The starting design was a nanobody (VHH) directed against a bacterial DUF1858 domain-containing protein, and it sat on a largely helical surface with its CDR2 and CDR3 loops making most of the contacts. Both chains are numbered sequentially here, rather than by an antibody scheme.

Target sequence: MRPAPCRRGRSCYPMAEKKISGDMVINEVIRQYPWTLPIFHRYEVDSCCGGANTIAFAASMQGLDLDLILAELESAAAGEE

Starting nanobody: EVQLVESGGGLVQAGGSLRLSCAASGFTIRGQSVTWYRQAPGKEREWVAAISLLGRINYADSVKGRFTISRDNSKNTVYLQMNSLKPEDTAVYYCNVLDFENPYRYDSYWGQGTQVTVSS

Computed backbone of the complex, before any changes:
């Protein structure tokens, strides 16, 4: 009988954890990852009170591709040291 | 009132080093996100280095390995150590603070900028 592929004391290596999801509030993402601000500016989703919305909600309101925006944000967040 | 004052710019030969300072007054730099931007003549302002309120740090690809951002809360100041400077680093450097005291929006504060000129 073969043991589970994971080592003792640690679960299987998880899939790469996402740092940013559509449920997060835009301003909270900018607060944690200030270098994402230019991305939000390009999509024009952080003006005035719009940054208080979730990424998913803002993308939906403007007809933007949520998966595309999240991919850009995740790439930026993954660059952190 | 809230003020940010950049200093430490100047003329330096390629390969040299400079340390920029962004001194804050009127608020505490601890717990705020601070980003260095730069703007060369005829170009759009671009982000260079940032340190988040939680201490997350990131750099633009063009400066990784050469620039180091740090924060000294006792002096209410953020620094940008710039090593191995290149002529393409020539720009006015600005520090930017994002203030999230309002839960629904952020306020953005900028310093006056400090000129960095790298001669070849």
């Amino acid at each position: 009988m073969r043991p589970a592929p994971c080592r003792r004391g640690r679960s299987c290596y998880p899939m790469a954890e996402k740092k940013i999801s559509g449920d997060m509030v835009i301003n909270e993402v900018i607060r944690q990852y200030p270098w994402t601000l230019p991305i939000f500016h390009r999509y024009e989703v952080d003006s005035c009170c719009g940054g208080a919305n979730t990424i998913a909600f803002a993308a939906s309101m403007q007809g933007l591709d949520l998966d595309l925006i999240l991919a850009e944000l995740e790439s930026a967040a993954a660059g952190e040291e | 009132e809230v003020q940010l004052v950049e200093s430490g710019g100047g003329l330096v030969q390629a390969g040299g080093s400079l340390r920029l300072s962004c001194a804050a007054s009127g608020f505490t730099i601890r717990g705020q996100s601070v980003t260095w931007y730069r703007q060369a003549p005829g170009k759009e302002r671009e982000w260079v280095a940032a340190i988040s309120l939680l201490g997350r740090i990131n750099y633009a690809d063009s400066v990784k390995g050469r620039f180091t951002i740090s924060r000294d809360n006792s002096k209410n100041t953020v620094y940008l150590q710039m090593n191995s400077l290149k002529p393409e680093d020539t720009a006015v450097y600005y520090c930017n603070v994002l203030d999230f005291e309002n839960p629904y929006r952020y306020d953005s504060y900028w310093g006056q900028g400090t000129q960095v000129t790298v001669s070849s």

Binder Ser33 and Ser52 lay against target Pro34, while binder Trp47, Ala50, Arg56 and Asn58 gathered around target Trp35. Binder Arg56 also formed a salt bridge with target Glu80. In CDR3, Leu98 rested on target Leu37, and Phe100 on target Asn27, Ile30 and Arg31. All structures, and all judgements of whether binding rose, fell or held, were computed rather than measured. Each variant was built from and compared with the parent sequence, the best design up to that point.

Thr35Leu, in CDR1, improved predicted target engagement. The threonine had only grazed target Pro34, whereas the longer, nonpolar leucine packed against its ring, a plausible source of the gain. Elsewhere, binder Tyr106 gained contacts with target Asn27 and Ser47, while binder Ser33 and Arg56 lost hydrogen bonds to target Arg31 and Gln32, respectively. This variant became the parent sequence.

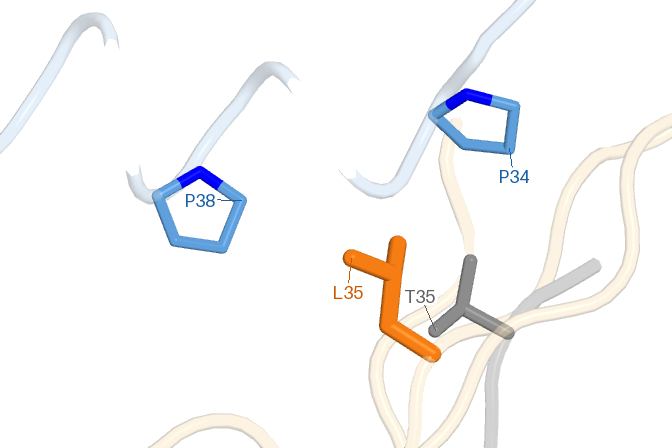
Thr35Leu near target Pro34 and Pro38, with the old side chain in gray, the new in orange and target residues in blue. Each close-up shows one of several predicted models, with close polar atoms joined by dashes; the text counts only contacts that most of the models share.

The expected effect of Arg56Val with Arg105Phe on affinity was strongly detrimental, and the variant could not be placed reliably on the target. Valine could replace neither the salt bridge from Arg56 to target Glu80 nor its reach across Tyr33 and Trp35. Binder Arg105 had been peripheral, making position 56 the likelier cause.

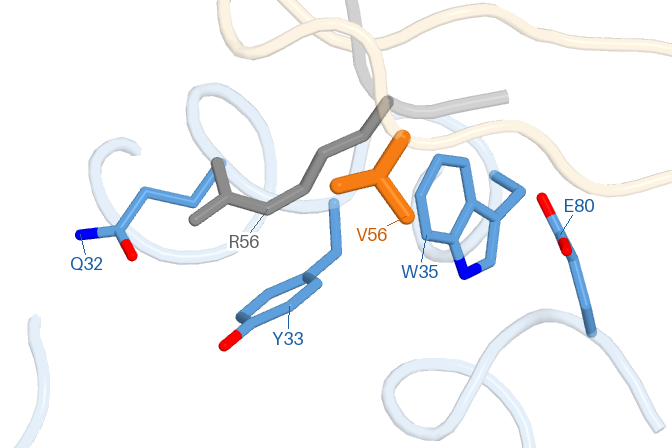
Arg56Val beside target Gln32, Tyr33, Trp35 and Glu80.

Predicted binding with Asp99Ala and Pro103Glu held. Neither original CDR3 residue had a steady target contact, nor did the alanine. Glu103 packed on target Glu28 and made a backbone hydrogen bond with it, but the like charges may have offset any benefit. The parent sequence was retained.

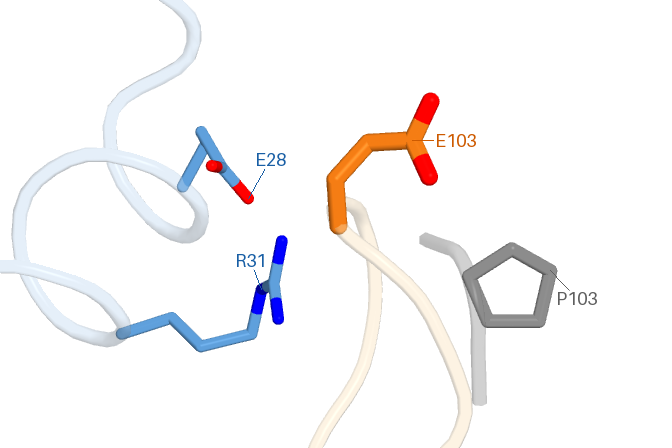
Pro103Glu near target Glu28 and Arg31, with the old binder laid onto the new pose.

Ile57Gly with Tyr104Pro was likely a major setback, yielding no dependable model of the complex. Both original residues had made backbone hydrogen bonds, Ile57 with target Glu81 and Tyr104 with target Asn27. Glycine may have loosened CDR2, and proline lacks an amide hydrogen and constrains the chain, so either could have been responsible.

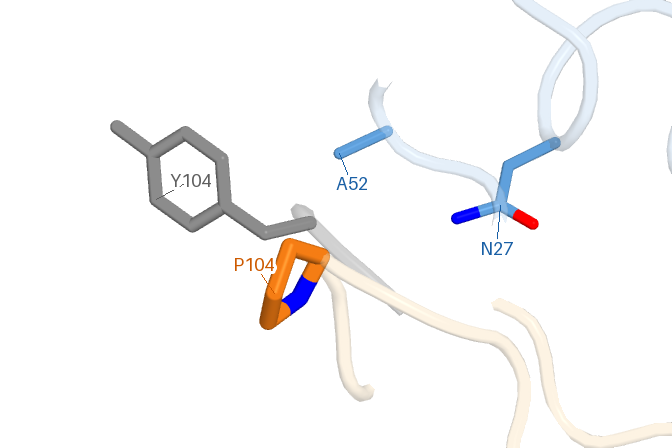
Tyr104Pro beside target Asn27 and Ala52.

Leu53Phe with Leu98Met reduced modelled engagement and left the binding geometry uncertain. Leu53 had packed on target Arg31, and Leu98 on target Leu37. Both replacements were hydrophobic, which suggested that shape mattered at one or both sites.

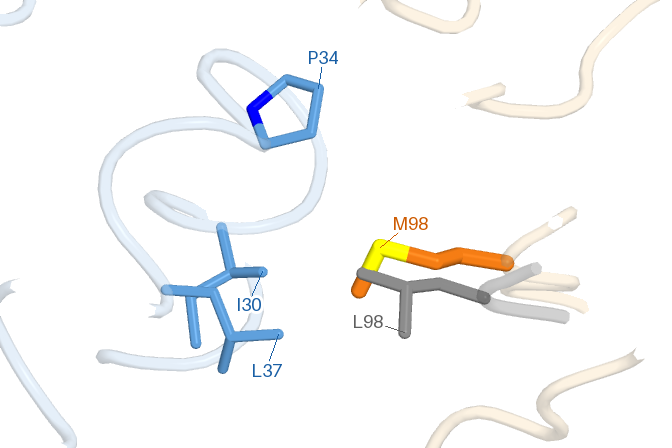
Leu98Met near target Ile30, Pro34 and Leu37.

For affinity, Ser33Phe with Phe100Leu was predicted to be very harmful, and no convincing complex emerged. A ring may not have fitted where the small serine met target Pro34, while leucine offered less surface than phenylalanine to target Ile30 and Arg31.

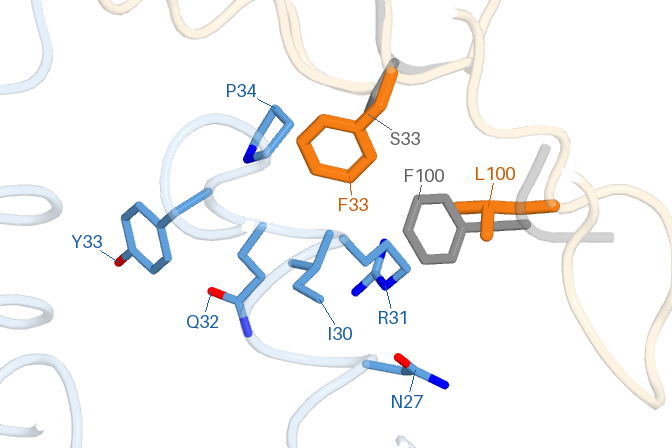
Ser33Phe and Phe100Leu laid onto the earlier pose, beside target Asn27 and Ile30 through Pro34.

With Ile51Lys and Tyr106Phe, computed binding stayed level. Position 51 only brushed target Pro34 with either side chain. Phe106 gave up the hydrogen bond to target Ser47 but added packing on Ile30 and Leu37, apparently an even exchange. Neither substitution was kept.

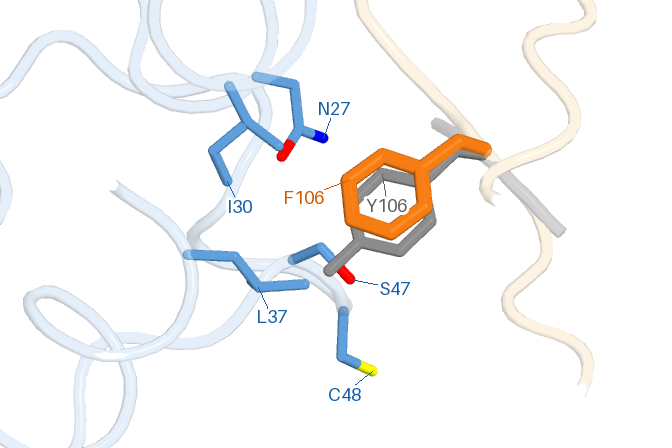
Tyr106Phe among target Asn27, Ile30, Leu37, Ser47 and Cys48.

Ile57Met with Asn96His was likely neutral and was not carried forward. Methionine preserved the hydrogen bond to target Glu81, as befitted a contact between backbones, and position 96 remained at the fringe of target Leu37.

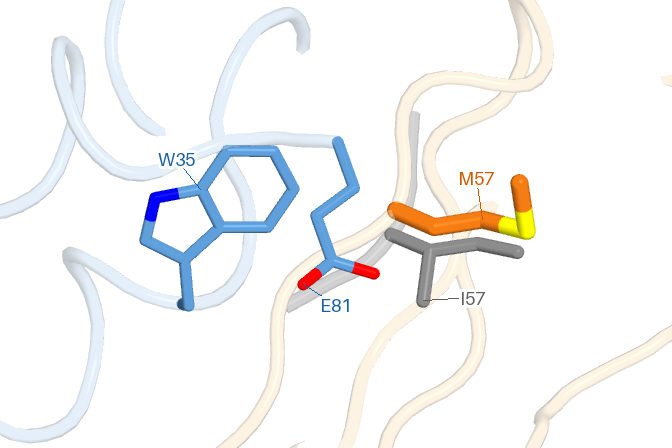
Ile57Met beside target Trp35 and Glu81.

Leu98Ser alone sharply reduced predicted engagement, and the nanobody no longer had a well-defined position. A short, polar serine presumably could not cover target Leu37 as leucine had, pointing to a need for hydrophobic packing there.

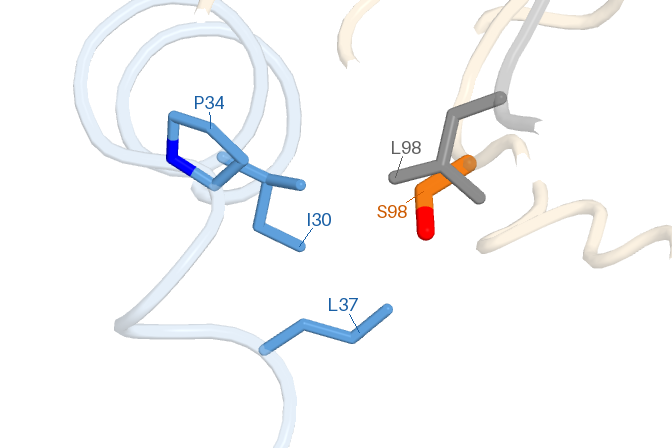
Leu98Ser near target Ile30, Pro34 and Leu37.

The modelled effect of Ser52Glu on affinity was severely detrimental, with no trustworthy placement. Ser52 had sat against target Pro34, where a longer, charged side chain probably found neither room nor a compensating partner.

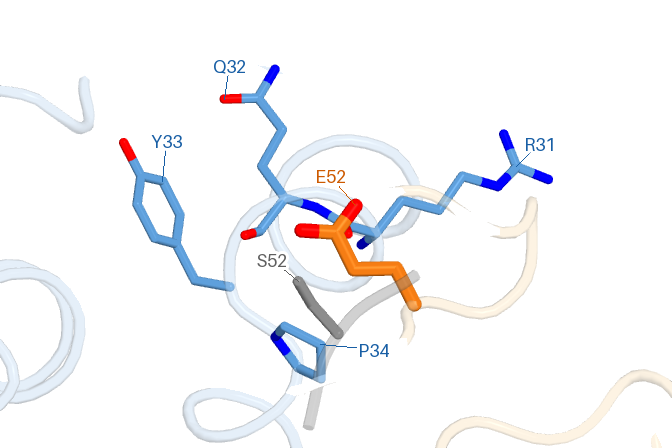
Ser52Glu beside target Arg31, Gln32, Tyr33 and Pro34.

Predicted binding with Ile57His and Phe100Trp improved greatly. His57 kept the backbone hydrogen bond to target Glu81 and also packed against that residue, while the broader ring of Trp100 covered target Asn27 as well as Ile30 and Arg31. Binder Tyr104 gained packing and a hydrogen bond with target Glu28, although binder Arg56 lost contact with target Tyr33. The added surface plausibly explained the gain, but credit could not be divided between the substitutions. Both entered the parent sequence.

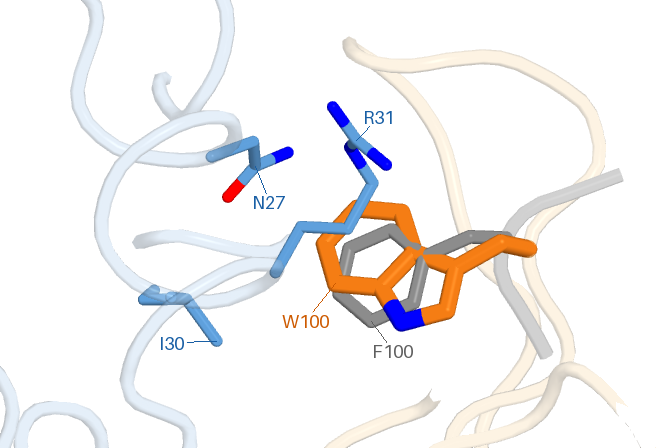
Phe100Trp beside target Asn27, Ile30 and Arg31.

Ala50Leu with Pro103Ser was likely a serious setback, and its orientation on the target was unresolved. Ala50 had fitted against target Pro34 and Trp35, where leucine may have been too large. Pro103 made little contact, though its replacement could have relaxed CDR3.

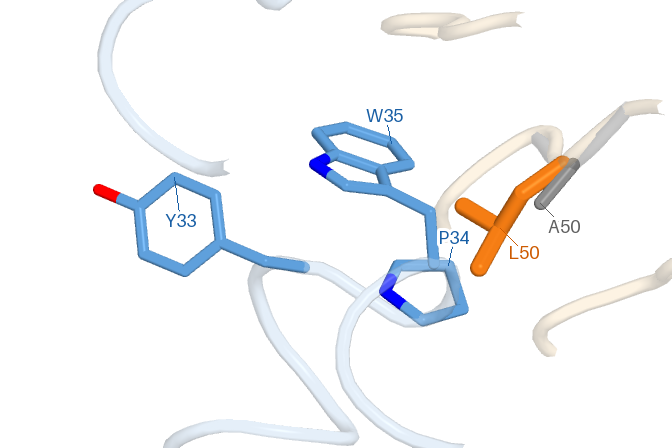
Ala50Leu laid onto the earlier pose, near target Tyr33, Pro34 and Trp35.

Ala50Leu with Asn58Gln also left computed engagement far below that of the parent sequence, without a credible complex. Crowding at position 50 was again possible. In addition, Asn58 had packed on target Trp35 and Glu80 and hydrogen-bonded to the backbone of Ala76, an arrangement that a longer amide might have disturbed.

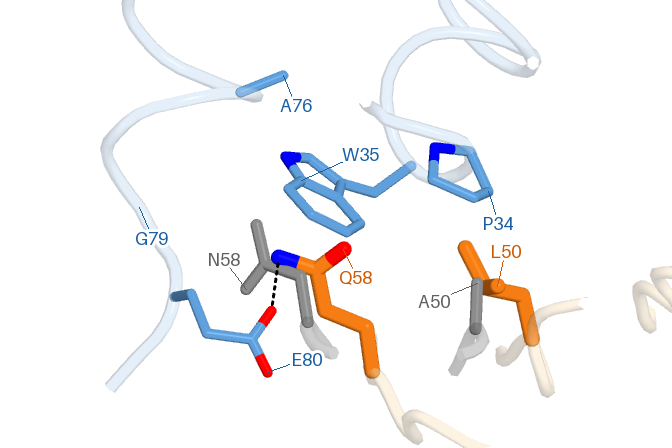
Asn58Gln and Ala50Leu among target Pro34, Trp35, Ala76, Gly79 and Glu80.

Tyr106Phe, now on its own, had no expected effect on affinity. The hydrogen bond to target Ser47 gave way to packing on Ser47 and Ile30, and contact with Asn27 persisted. The hydroxyl therefore appeared dispensable, although tyrosine stayed in the parent sequence.

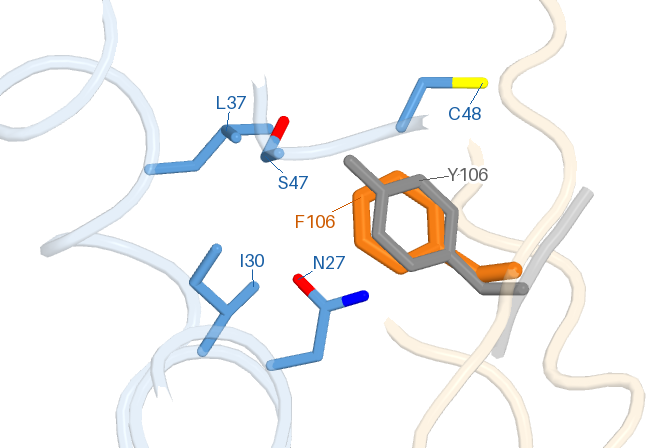
Tyr106Phe near target Asn27, Ile30, Leu37, Ser47 and Cys48.

Modelled binding with Leu53Gln and Tyr59Phe improved. Glutamine packed on target Arg31 as leucine had, and its polar tip may have better suited that charged neighbour. Tyr59 had no steady contact in the parent sequence, whereas Phe59 packed on target Glu81, as did binder Lys64 in the framework. Neither substitution was tested alone, and both were carried forward.

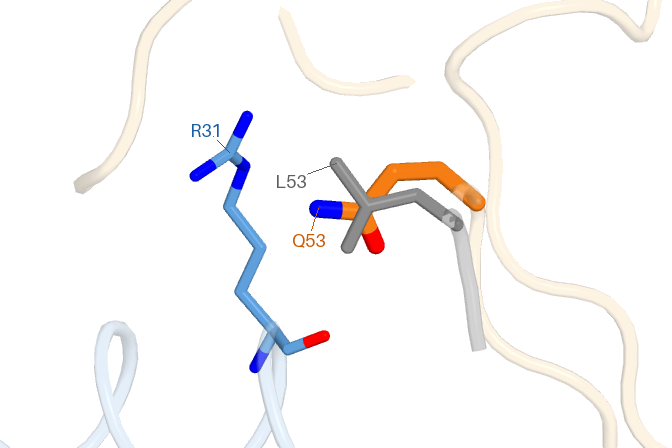
Leu53Gln beside target Arg31.

Ala50Tyr with Arg105Leu was likely a large step backward, producing no reliable bound arrangement. Arg105 had scarcely reached target Asn27, so the simpler inference was that tyrosine overfilled the space by target Pro34 and Trp35.

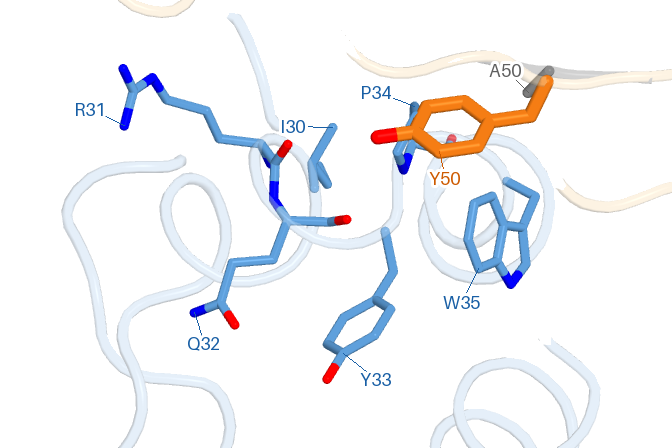
Ala50Tyr laid onto the earlier pose, beside target Ile30 through Trp35.

Leu98Ile with Pro103Lys reduced predicted engagement. Isoleucine still packed on target Leu37, and lysine turned a marginal position into one that formed a salt bridge with target Glu28 and packed on Arg31. Binder Gln53 also gained a hydrogen bond to target Arg31. These contacts did not explain the decline.

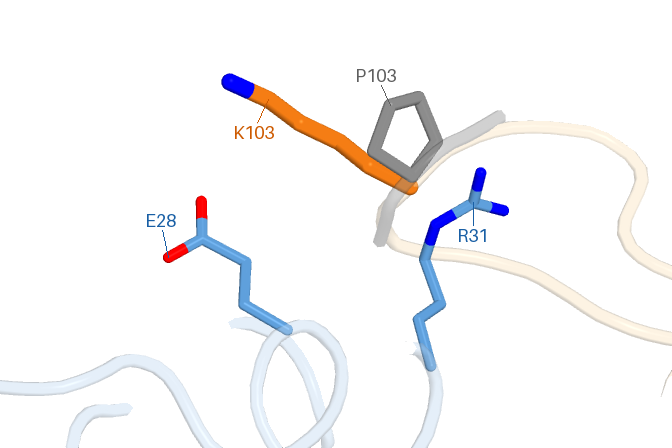
Pro103Lys near target Glu28 and Arg31.

The computed effect of Asn58Tyr with Pro103Ser on affinity was strongly detrimental, and the binding mode could not be established. A bulky ring probably could not reproduce the fit of Asn58 against target Trp35 or its hydrogen bond to Ala76, although the loss of binder Pro103 may have contributed.

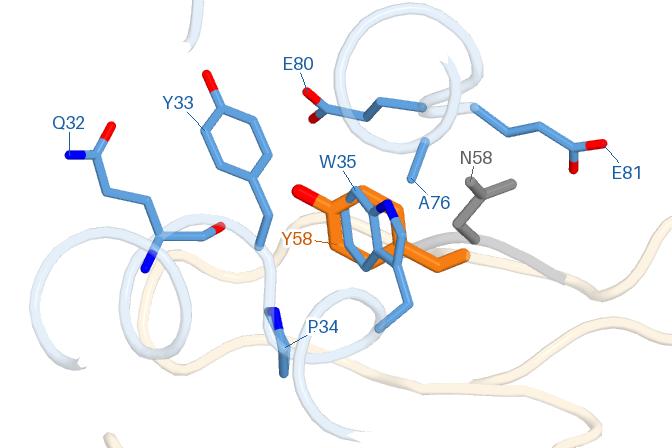
Asn58Tyr laid onto the earlier pose, near target Trp35, Ala76, Glu80 and Glu81.

The best design overall combined Thr35Leu, Leu53Gln, Ile57His, Tyr59Phe and Phe100Trp. It was predicted to bind far better than the starting nanobody, through a confidently modelled interface in which binder Leu35 now rested on target Leu37.

Final nanobody: EVQLVESGGGLVQAGGSLRLSCAASGFTIRGQSVLWYRQAPGKEREWVAAISQLGRHNFADSVKGRFTISRDNSKNTVYLQMNSLKPEDTAVYYCNVLDWENPYRYDSYWGQGTQVTVSS

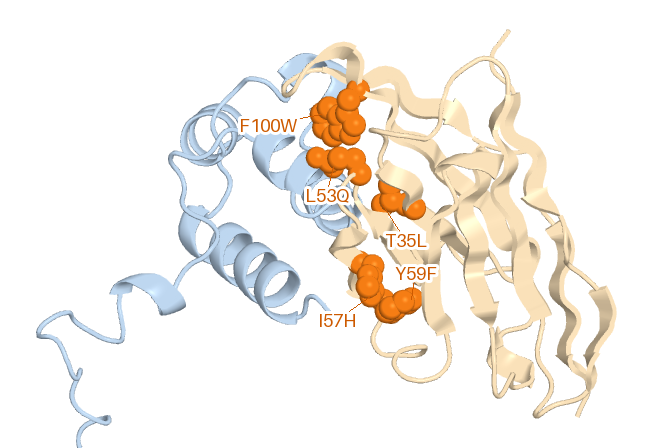
The final complex, with the target in pale blue, the binder in pale orange and side chains that differ from the start as orange spheres.

Taken together, the predictions favored a binder with leucines at positions 35 and 98 for the hydrophobic patch at target Pro34 and Leu37, and small residues at 33, 50 and 52, close against Pro34 and Trp35. The best variants placed a broad aromatic at 100 across target Asn27, Ile30 and Arg31, with binder Tyr104 hydrogen-bonded nearby and either tyrosine or phenylalanine at 106. At the target's acidic C-terminus, they retained Arg56, Asn58 and the backbone hydrogen bond from position 57, and added the rings of His57 and Phe59 against target Glu81. Most of these preferences were inferred from paired substitutions. The clearest changes to avoid were a long, charged residue at 52 and a small, polar one at 98, followed by extra bulk at 50, which fared poorly in every combination tried.